# Editing a minibinder against ribosomal protein uL14

The starting design was a helical minibinder of 92 residues with no reliably predicted position on its target, the large ribosomal subunit protein uL14 of *Methanococcus maripaludis*. Every structure and binding outcome here is a prediction drawn from a modeled interface, not a measurement.

Target sequence: MKGLGSNIVRSLPNGARLVCADNTGAKELEVIAVKNYVGTVRRLPAGGVGHMVFVSVKKGTPEMRKQVLPAIIIRQKKEYRRADGTRVKFEDNAAVIVTPEGTPKGSEIKGPVSKEAAERWPGVSRLAKIIH

Starting binder sequence: QDLEEFEYLFENKDGYTALFRAMLREMMELMEEIDDEDADRAAIKIFMKYQEKLFKLEEKKDEGNFDYKEEIRKFLEEFRKEFEELAEKYKQ

A model of the two together, with the target as the first chain:
């Protein structure tokens, strides 16, 4: 997996709610699928920071609420470990809406972006004000 | 066989949501099978294209004697055909 030296705990299954941290008009998202999940037969698909997921917009402008869109998870509450042994967690679960190529649709990202998301997704890194 | 299931889901009260999820599932399965970044991007673009087309069909639903069954059949046939062509391109 490119850009991921961390042992991410995949804490955000289908049905999880995420804050939309961009300025697209979406406010709250629900995970409905996780891209490239190759889990076992007995495990539910789940995502974490740096993963692309497909979301349904639950709160936001009427146009945004009709859509299923790709998004990149930029923050997660669940603690995970980085390759250097550091433990990291964030205060919320958040994502930004992107194109199929992983380029943010919005022009601004609110709050910190995990190092894992920024390293994997250059478009997210360019808009990040703070990378943790 | 998949087309008949999609038509059934669409005819029920929550058919649009169920149809979107079924289309998403087909896309996800194709991307995992091929495991190619260019194929992934193409598959996502096809899904987004057909999501927009489905919204437009929904808008026509309120225009009177519109033939939903035939239009949904054409939609599903086109969607399935594009995904089959994508799979053929990358599996060879």
């Amino acid at each position: 997996m490119k850009g991921l030296g961390s042992n991410i705990v995949r804490s955000l299954p289908n049905g999880a709610r995420l804050v939309c941290a961009d300025n697209t008009g979406a406010k709250e998202l629900e995970v409905i699928a996780v891209k490239n999940y190759v889990g076992t037969v007995r495990r539910l698909p789940a995502g974490g920071v740096g993963h692309m997921v497909f979301v349904s917009v639950k709160k936001g402008t009427p146009e945004m609420r009709k859509q299923v869109l790709p998004a990149i998870i930029i923050r997660q509450k669940k603690e995970y470990r980085r390759a250097d042994g550091t433990r990291v967690k964030f205060e919320d679960n958040a994502a930004v809406i992107v194109t199929p190529e992983g380029t943010p649709k919005g022009s601004e990202i609110k709050g910190p972006v995990s190092k894992e998301a920024a390293e994997r997704w250059p478009g997210v890194s360019r808009l990040a004000k703070i990378i943790h | 066989q998949d087309l008949e299931e999609f038509e059934y889901l669409f005819e029920n009260k929550d058919g649009y949501t169920a149809l979107f999820r079924a289309m998403l599932r087909e896309m996800m399965e194709l991307m995992e099978e091929i495991d190619d970044e260019d194929a992934d991007r193409a598959a996502i673009k096809i899904f987004m294209k057909y999501q927009e087309k489905l919204f437009k069909l929904e808008e026509k639903k309120d225009e009177g004697n519109f033939d939903y069954k035939e239009e949904i059949r054409k939609f599903l046939e086109e969607f399935r055909k594009e995904f089959e062509e994508l799979a053929e391109k990358y599996k060879q």

## Trial 1: M28L and F55M

Binder Met28 in helix 2 became leucine and Phe55 in helix 3 became methionine; neither had a defined target partner. The variant scored about level with the start and still lacked a settled pose, so neither edit was kept.

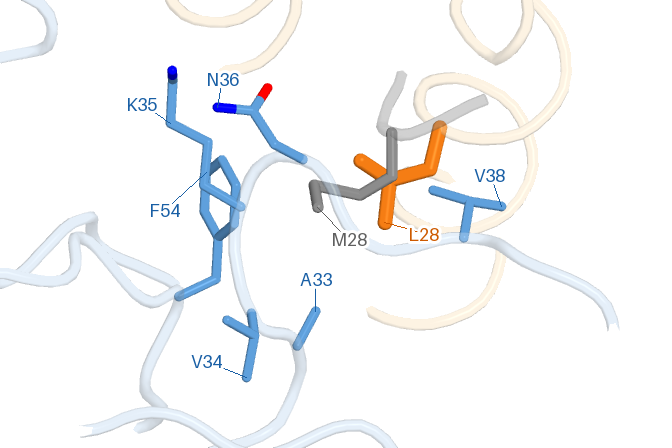
M28L near target Ala33, Val34, Lys35 and Phe54, with the old side chain gray, the new one orange and target residues blue. Dashes in these pictures mark polar contacts in a single prediction; the discussion ignores those that don't recur across predictions.

## Trial 2: M27Y and D40E

The edits put an aromatic ring at binder Met27 in helix 2 and lengthened the acidic Asp40 in helix 3, both without established contacts. The calculation disfavored the pair. Docking remained too uncertain to suggest why.

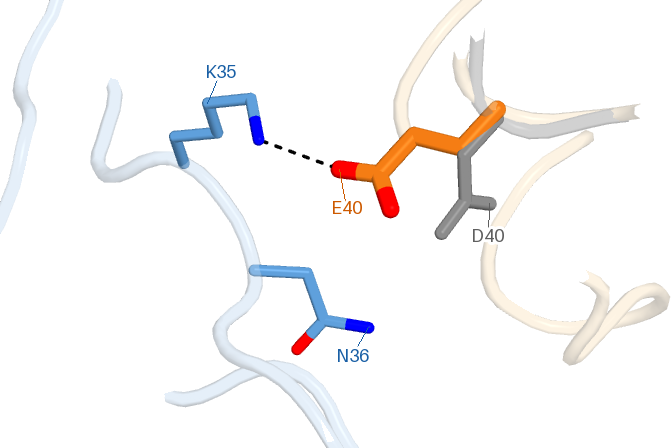
D40E near target Lys35 and Asn36, with the old binder laid onto the new pose.

## Trial 3: E37S and K45E

In helix 3 of the still unplaced binder, Glu37 became a small, neutral serine and Lys45 had its charge reversed. Predicted affinity was essentially unchanged, and no dependable pose emerged.

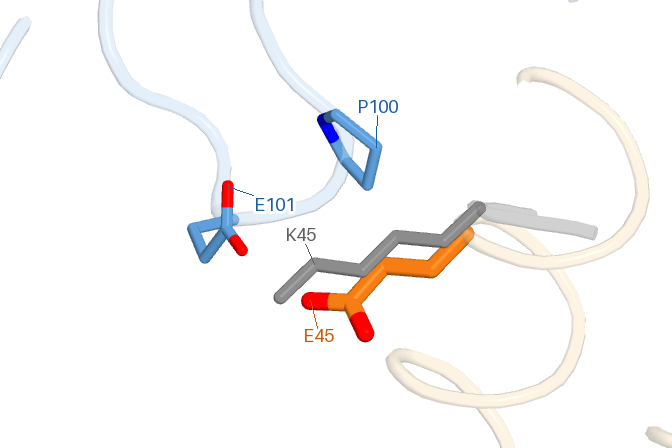
K45E near target Pro100 and Glu101.

## Trial 4: F55M and L57I

Binder Phe55 and Leu57, helix 3 residues with no assignable contacts, were exchanged for other hydrophobic residues. The result scored about the same as the start, and its placement stayed unresolved.

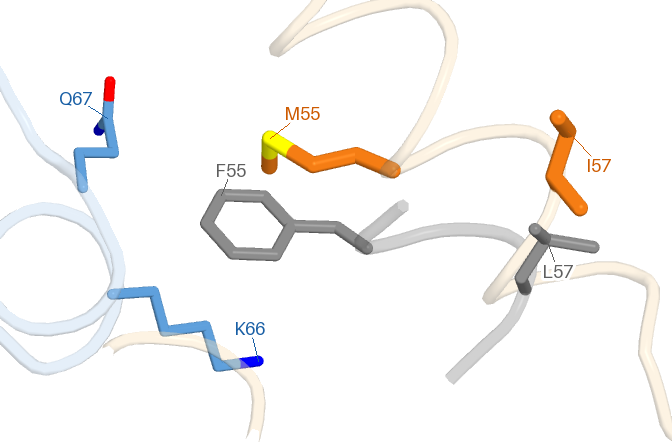
F55M and L57I with target Lys66 and Gln67.

## Trial 5: R21E and F47Q

Binder Arg21 in helix 2 became acidic, and the aromatic Phe47 in helix 3 became polar. Neither had known partners. Predicted affinity decreased, with no trustworthy interface to explain the loss.

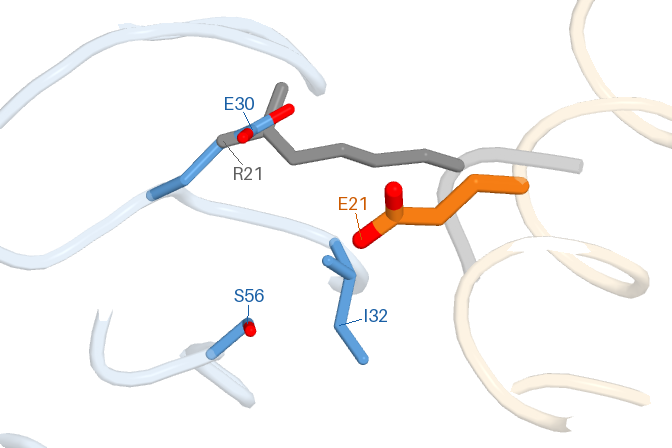
R21E near target Glu30, Ile32 and Ser56, with the old binder superposed on the new pose.

## Trial 6: M28K and F55Y

This trial introduced a positive charge at binder Met28 and a hydroxyl on Phe55, whose contacts were undetermined. The variant scored below the running best and likewise found no clear position on the target.

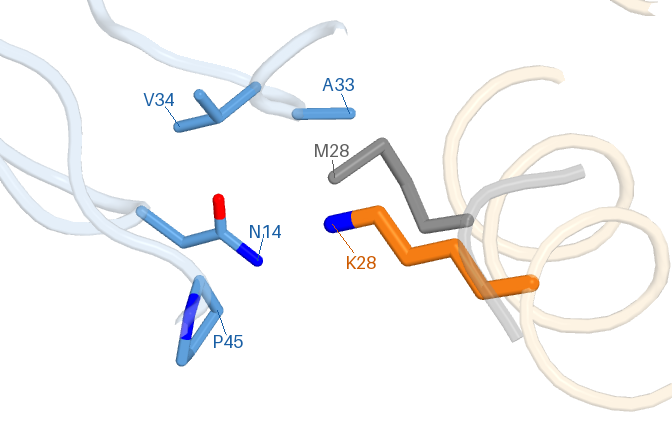
M28K near target Asn14, Ala33, Val34 and Pro45, with the old binder overlaid on the new pose.

## Trial 7: F47L and Q51M

Binder Phe47 and Gln51, a turn apart in helix 3 and without defined partners, became leucine and methionine. The pair was disfavored by the calculation, and the pose was again too doubtful to interpret.

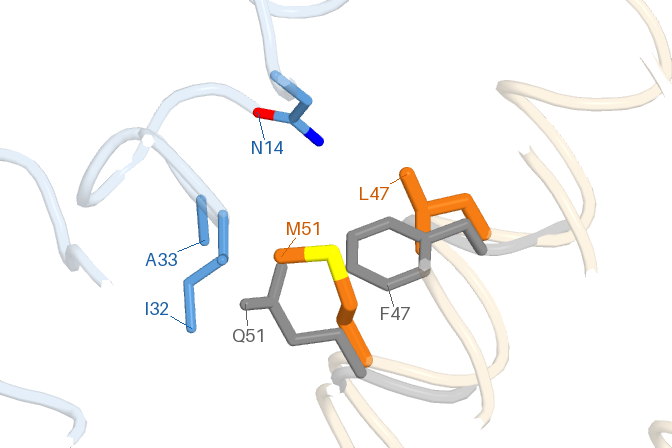
Q51M and F47L near target Asn14, Ile32 and Ala33, with the old binder laid onto the new pose.

## Trial 8: M48V and F55Y

In helix 3, binder Met48 became the shorter, branched valine and Phe55 became tyrosine; neither had reliable contacts. Predicted affinity decreased, leaving the start as the running best. Valine's low helix propensity may have contributed, but docking remained ambiguous.

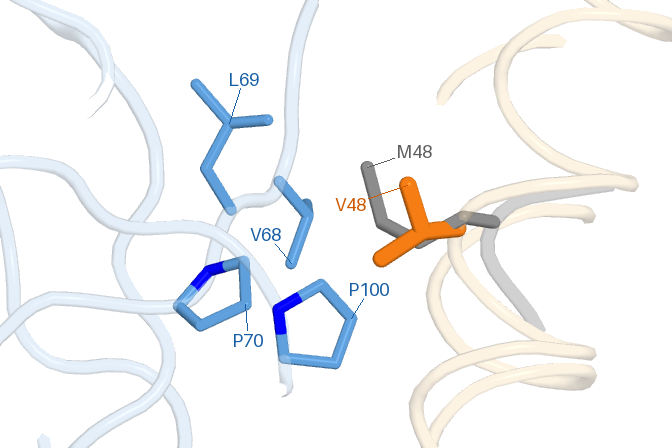
M48V near target Val68, Leu69, Pro70 and Pro100.

## Trial 9: R41I and I44M

Binder Arg41 became isoleucine and Ile44 became methionine, at helix 3 positions with no established partners. The variant scored far above the start and became the running best, carrying both edits forward.

The binder now had a well-defined pose. Its Ile41 lay against target Pro100 and Glu101, while its Met44 reached target Lys35, Met52, Phe54 and Pro100. A flexible methionine beside a nonpolar isoleucine plausibly suited this largely hydrophobic patch, although neither edit was tested alone.

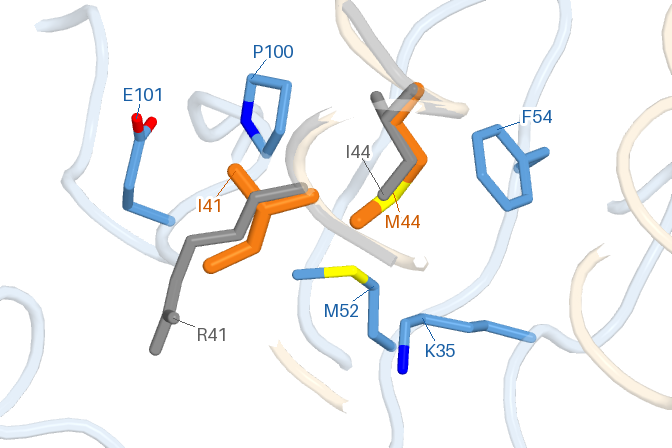
I44M and R41I with target Lys35, Met52, Phe54, Pro100 and Glu101.

## Trial 10: F20T and Q51W

Binder Phe20 in helix 2, which rested on target Val68, became threonine. Binder Gln51, hydrogen-bonded to the backbone of that valine, became tryptophan. Predicted affinity decreased sharply, and the defined pose disappeared. Losing both the aromatic packing and the glutamine's hydrogen bond probably removed an anchor, though either edit could have dominated.

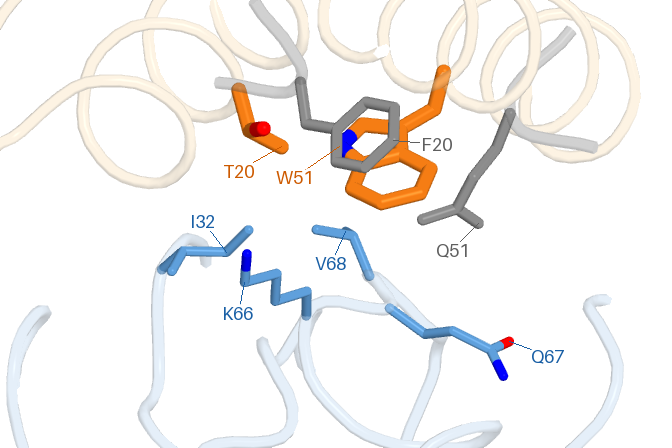
Q51W and F20T with target Ile32, Lys66, Gln67 and Val68.

## Trial 11: T17M and M48L

Binder Thr17 in helix 2, which had no persistent target contact, became methionine. Binder Met48, which touched target Leu69 and Pro70, became leucine. The calculation favored the pair, and both edits joined the running best.

The new Met17 reached target Val68, while binder Leu48 kept target Pro70 and exchanged Leu69 for Pro100. Added nonpolar contact or a better fit between the prolines could account for the gain.

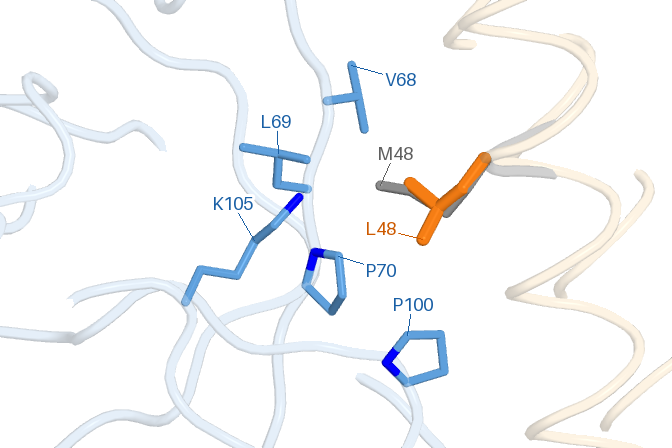
M48L with target Val68, Leu69, Pro70, Pro100 and Lys105.

## Trial 12: Y16R and R21E

In helix 2, binder Tyr16 lay against target Lys66 and binder Arg21 against target Ile32; they became arginine and glutamate, respectively. The variant scored below the running best and was set aside.

Binder Arg16 still met target Lys66, pairing like charges, while binder Glu21 only grazed target Ile32. Binder Met17 moved from target Val68 to Ser56, Lys66 and Gln67. Binder Met28 and Phe55 lost their respective contacts with target Phe54 and Lys66. Repulsion and looser packing may both have mattered.

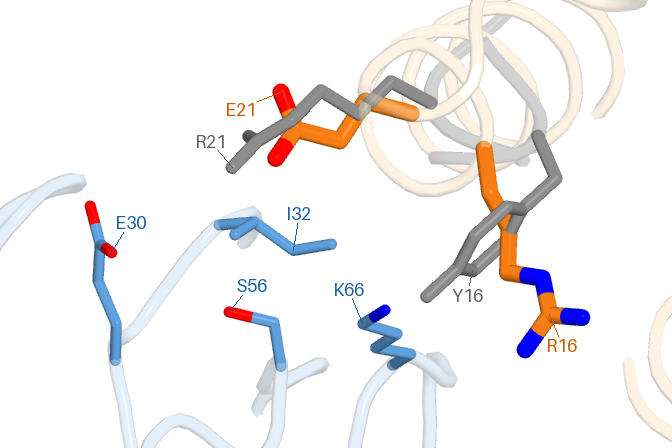
R21E and Y16R with target Glu30, Ile32, Ser56 and Lys66.

## Trial 13: F55M and D62E

Binder Phe55, which contacted target Lys66 and Gln67, became methionine. Farther along helix 3, Asp62, with no lasting target contact, became glutamate. Predicted affinity increased, and both edits were carried forward.

Binder Met55 retained only target Lys66, binder Glu62 gained no steady partner, and binder Met17 lost target Val68. These contacts did not explain the gain. F55M had brought no evident benefit in trials 1 and 4, but with different companion edits and no settled pose.

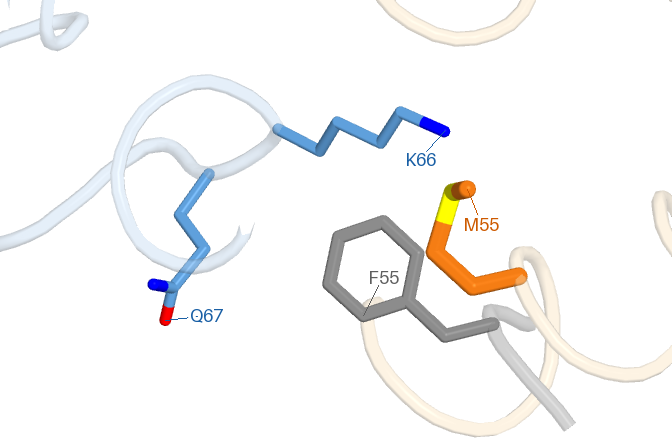
F55M beside target Lys66 and Gln67.

## Trial 14: R21Y and L24F

Two helix 2 residues became aromatic: binder Arg21, which touched target Ile32 near the like-charged Lys58, and binder Leu24, which sat among target Ile32, Phe54 and Val68. The calculation strongly disfavored the pair.

The pose shifted, leaving binder Tyr21 on target Val68 and binder Phe24 on target Phe54 alone. Binder Tyr16, Phe20 and Met27 lost target Lys66, Val68 and Phe54, respectively. The two rings probably could not fit without displacing the helix.

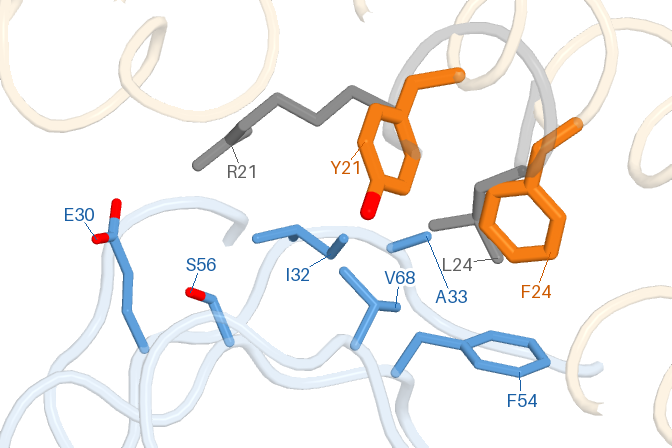
L24F and R21Y with target Glu30, Ile32, Ala33, Phe54, Ser56 and Val68.

## Trial 15: L24F and D67A

Binder Leu24, nestled against target Ile32, Phe54 and Val68, became phenylalanine. Binder Asp67, a loop residue without a steady partner, became alanine. Predicted affinity decreased.

The new ring kept leucine's partners and added target Ala33, but binder Tyr16 lost target Lys66 and binder Arg21 lost target Ile32. The extra bulk may have lifted neighboring residues off the surface.

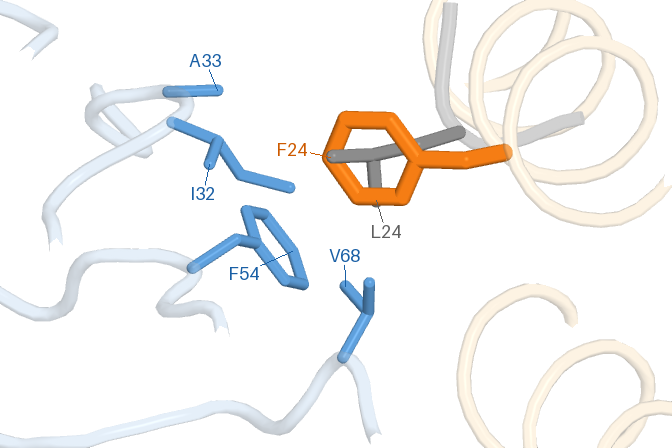
L24F among target Ile32, Ala33, Phe54 and Val68.

## Trial 16: L24F and D35S

The same leucine edit was paired with serine at binder Asp35, a loop residue that touched target Val38 and hydrogen-bonded to the backbone of target Gly39. This variant scored far below the running best.

Binder Phe24 made the same contacts as in trial 15, while Ser35 had no stable hold on the target. The larger loss here suggests that the aspartate's contacts mattered.

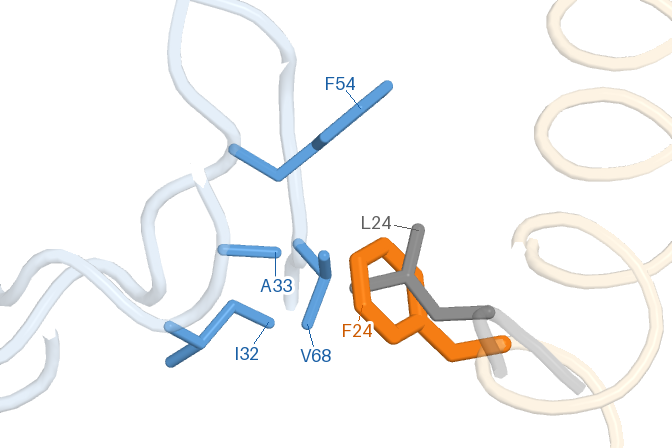
L24F with target Ile32, Ala33, Phe54 and Val68.

## The best design and what the target favors

The overall best came from trial 13. It carried T17M, R41I, I44M, M48L, F55M and D62E, had a confidently modeled interface and scored far above the start.

Final binder sequence: QDLEEFEYLFENKDGYMALFRAMLREMMELMEEIDDEDADIAAMKIFLKYQEKLMKLEEKKEEGNFDYKEEIRKFLEEFRKEFEELAEKYKQ

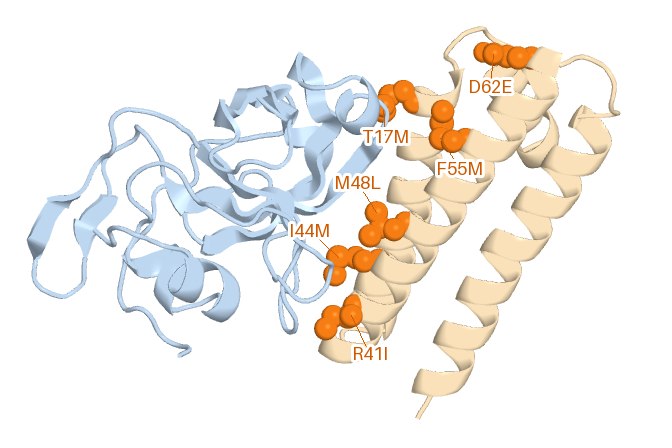
The final complex, with the target pale blue, the binder pale orange and side chains that differ from the start as orange spheres.

The predictions favor nonpolar coverage of target Ile32, Met52, Phe54 and Val68 on the strands and Pro100 in a loop. Binder helix 3 supplied aliphatic Ile41 and Met44, the pair that established the pose, alongside Phe47 and Leu48, with Met55 reaching target Lys66. Helix 2 contributed Phe20, Leu24 and methionines 27, 28 and 31, the last three all against target Phe54.

The predictions also favor keeping binder Gln51 and Asp35 as hydrogen-bond partners for the target backbone, and Tyr16 and Arg21 against target Lys66 and Ile32. Binder Asp40 and Lys45 formed salt bridges with target Lys35 and Glu101, and binder Glu32 hydrogen-bonded to target Asn36, though their individual value was not isolated.

Since all edits came in pairs, the cautions are inferences: the calculations argue against a bulky ring at binder position 24, replacing Arg21 with glutamate or tyrosine, shortening Asp35, and giving up the combined hold of Phe20 and Gln51 on target Val68.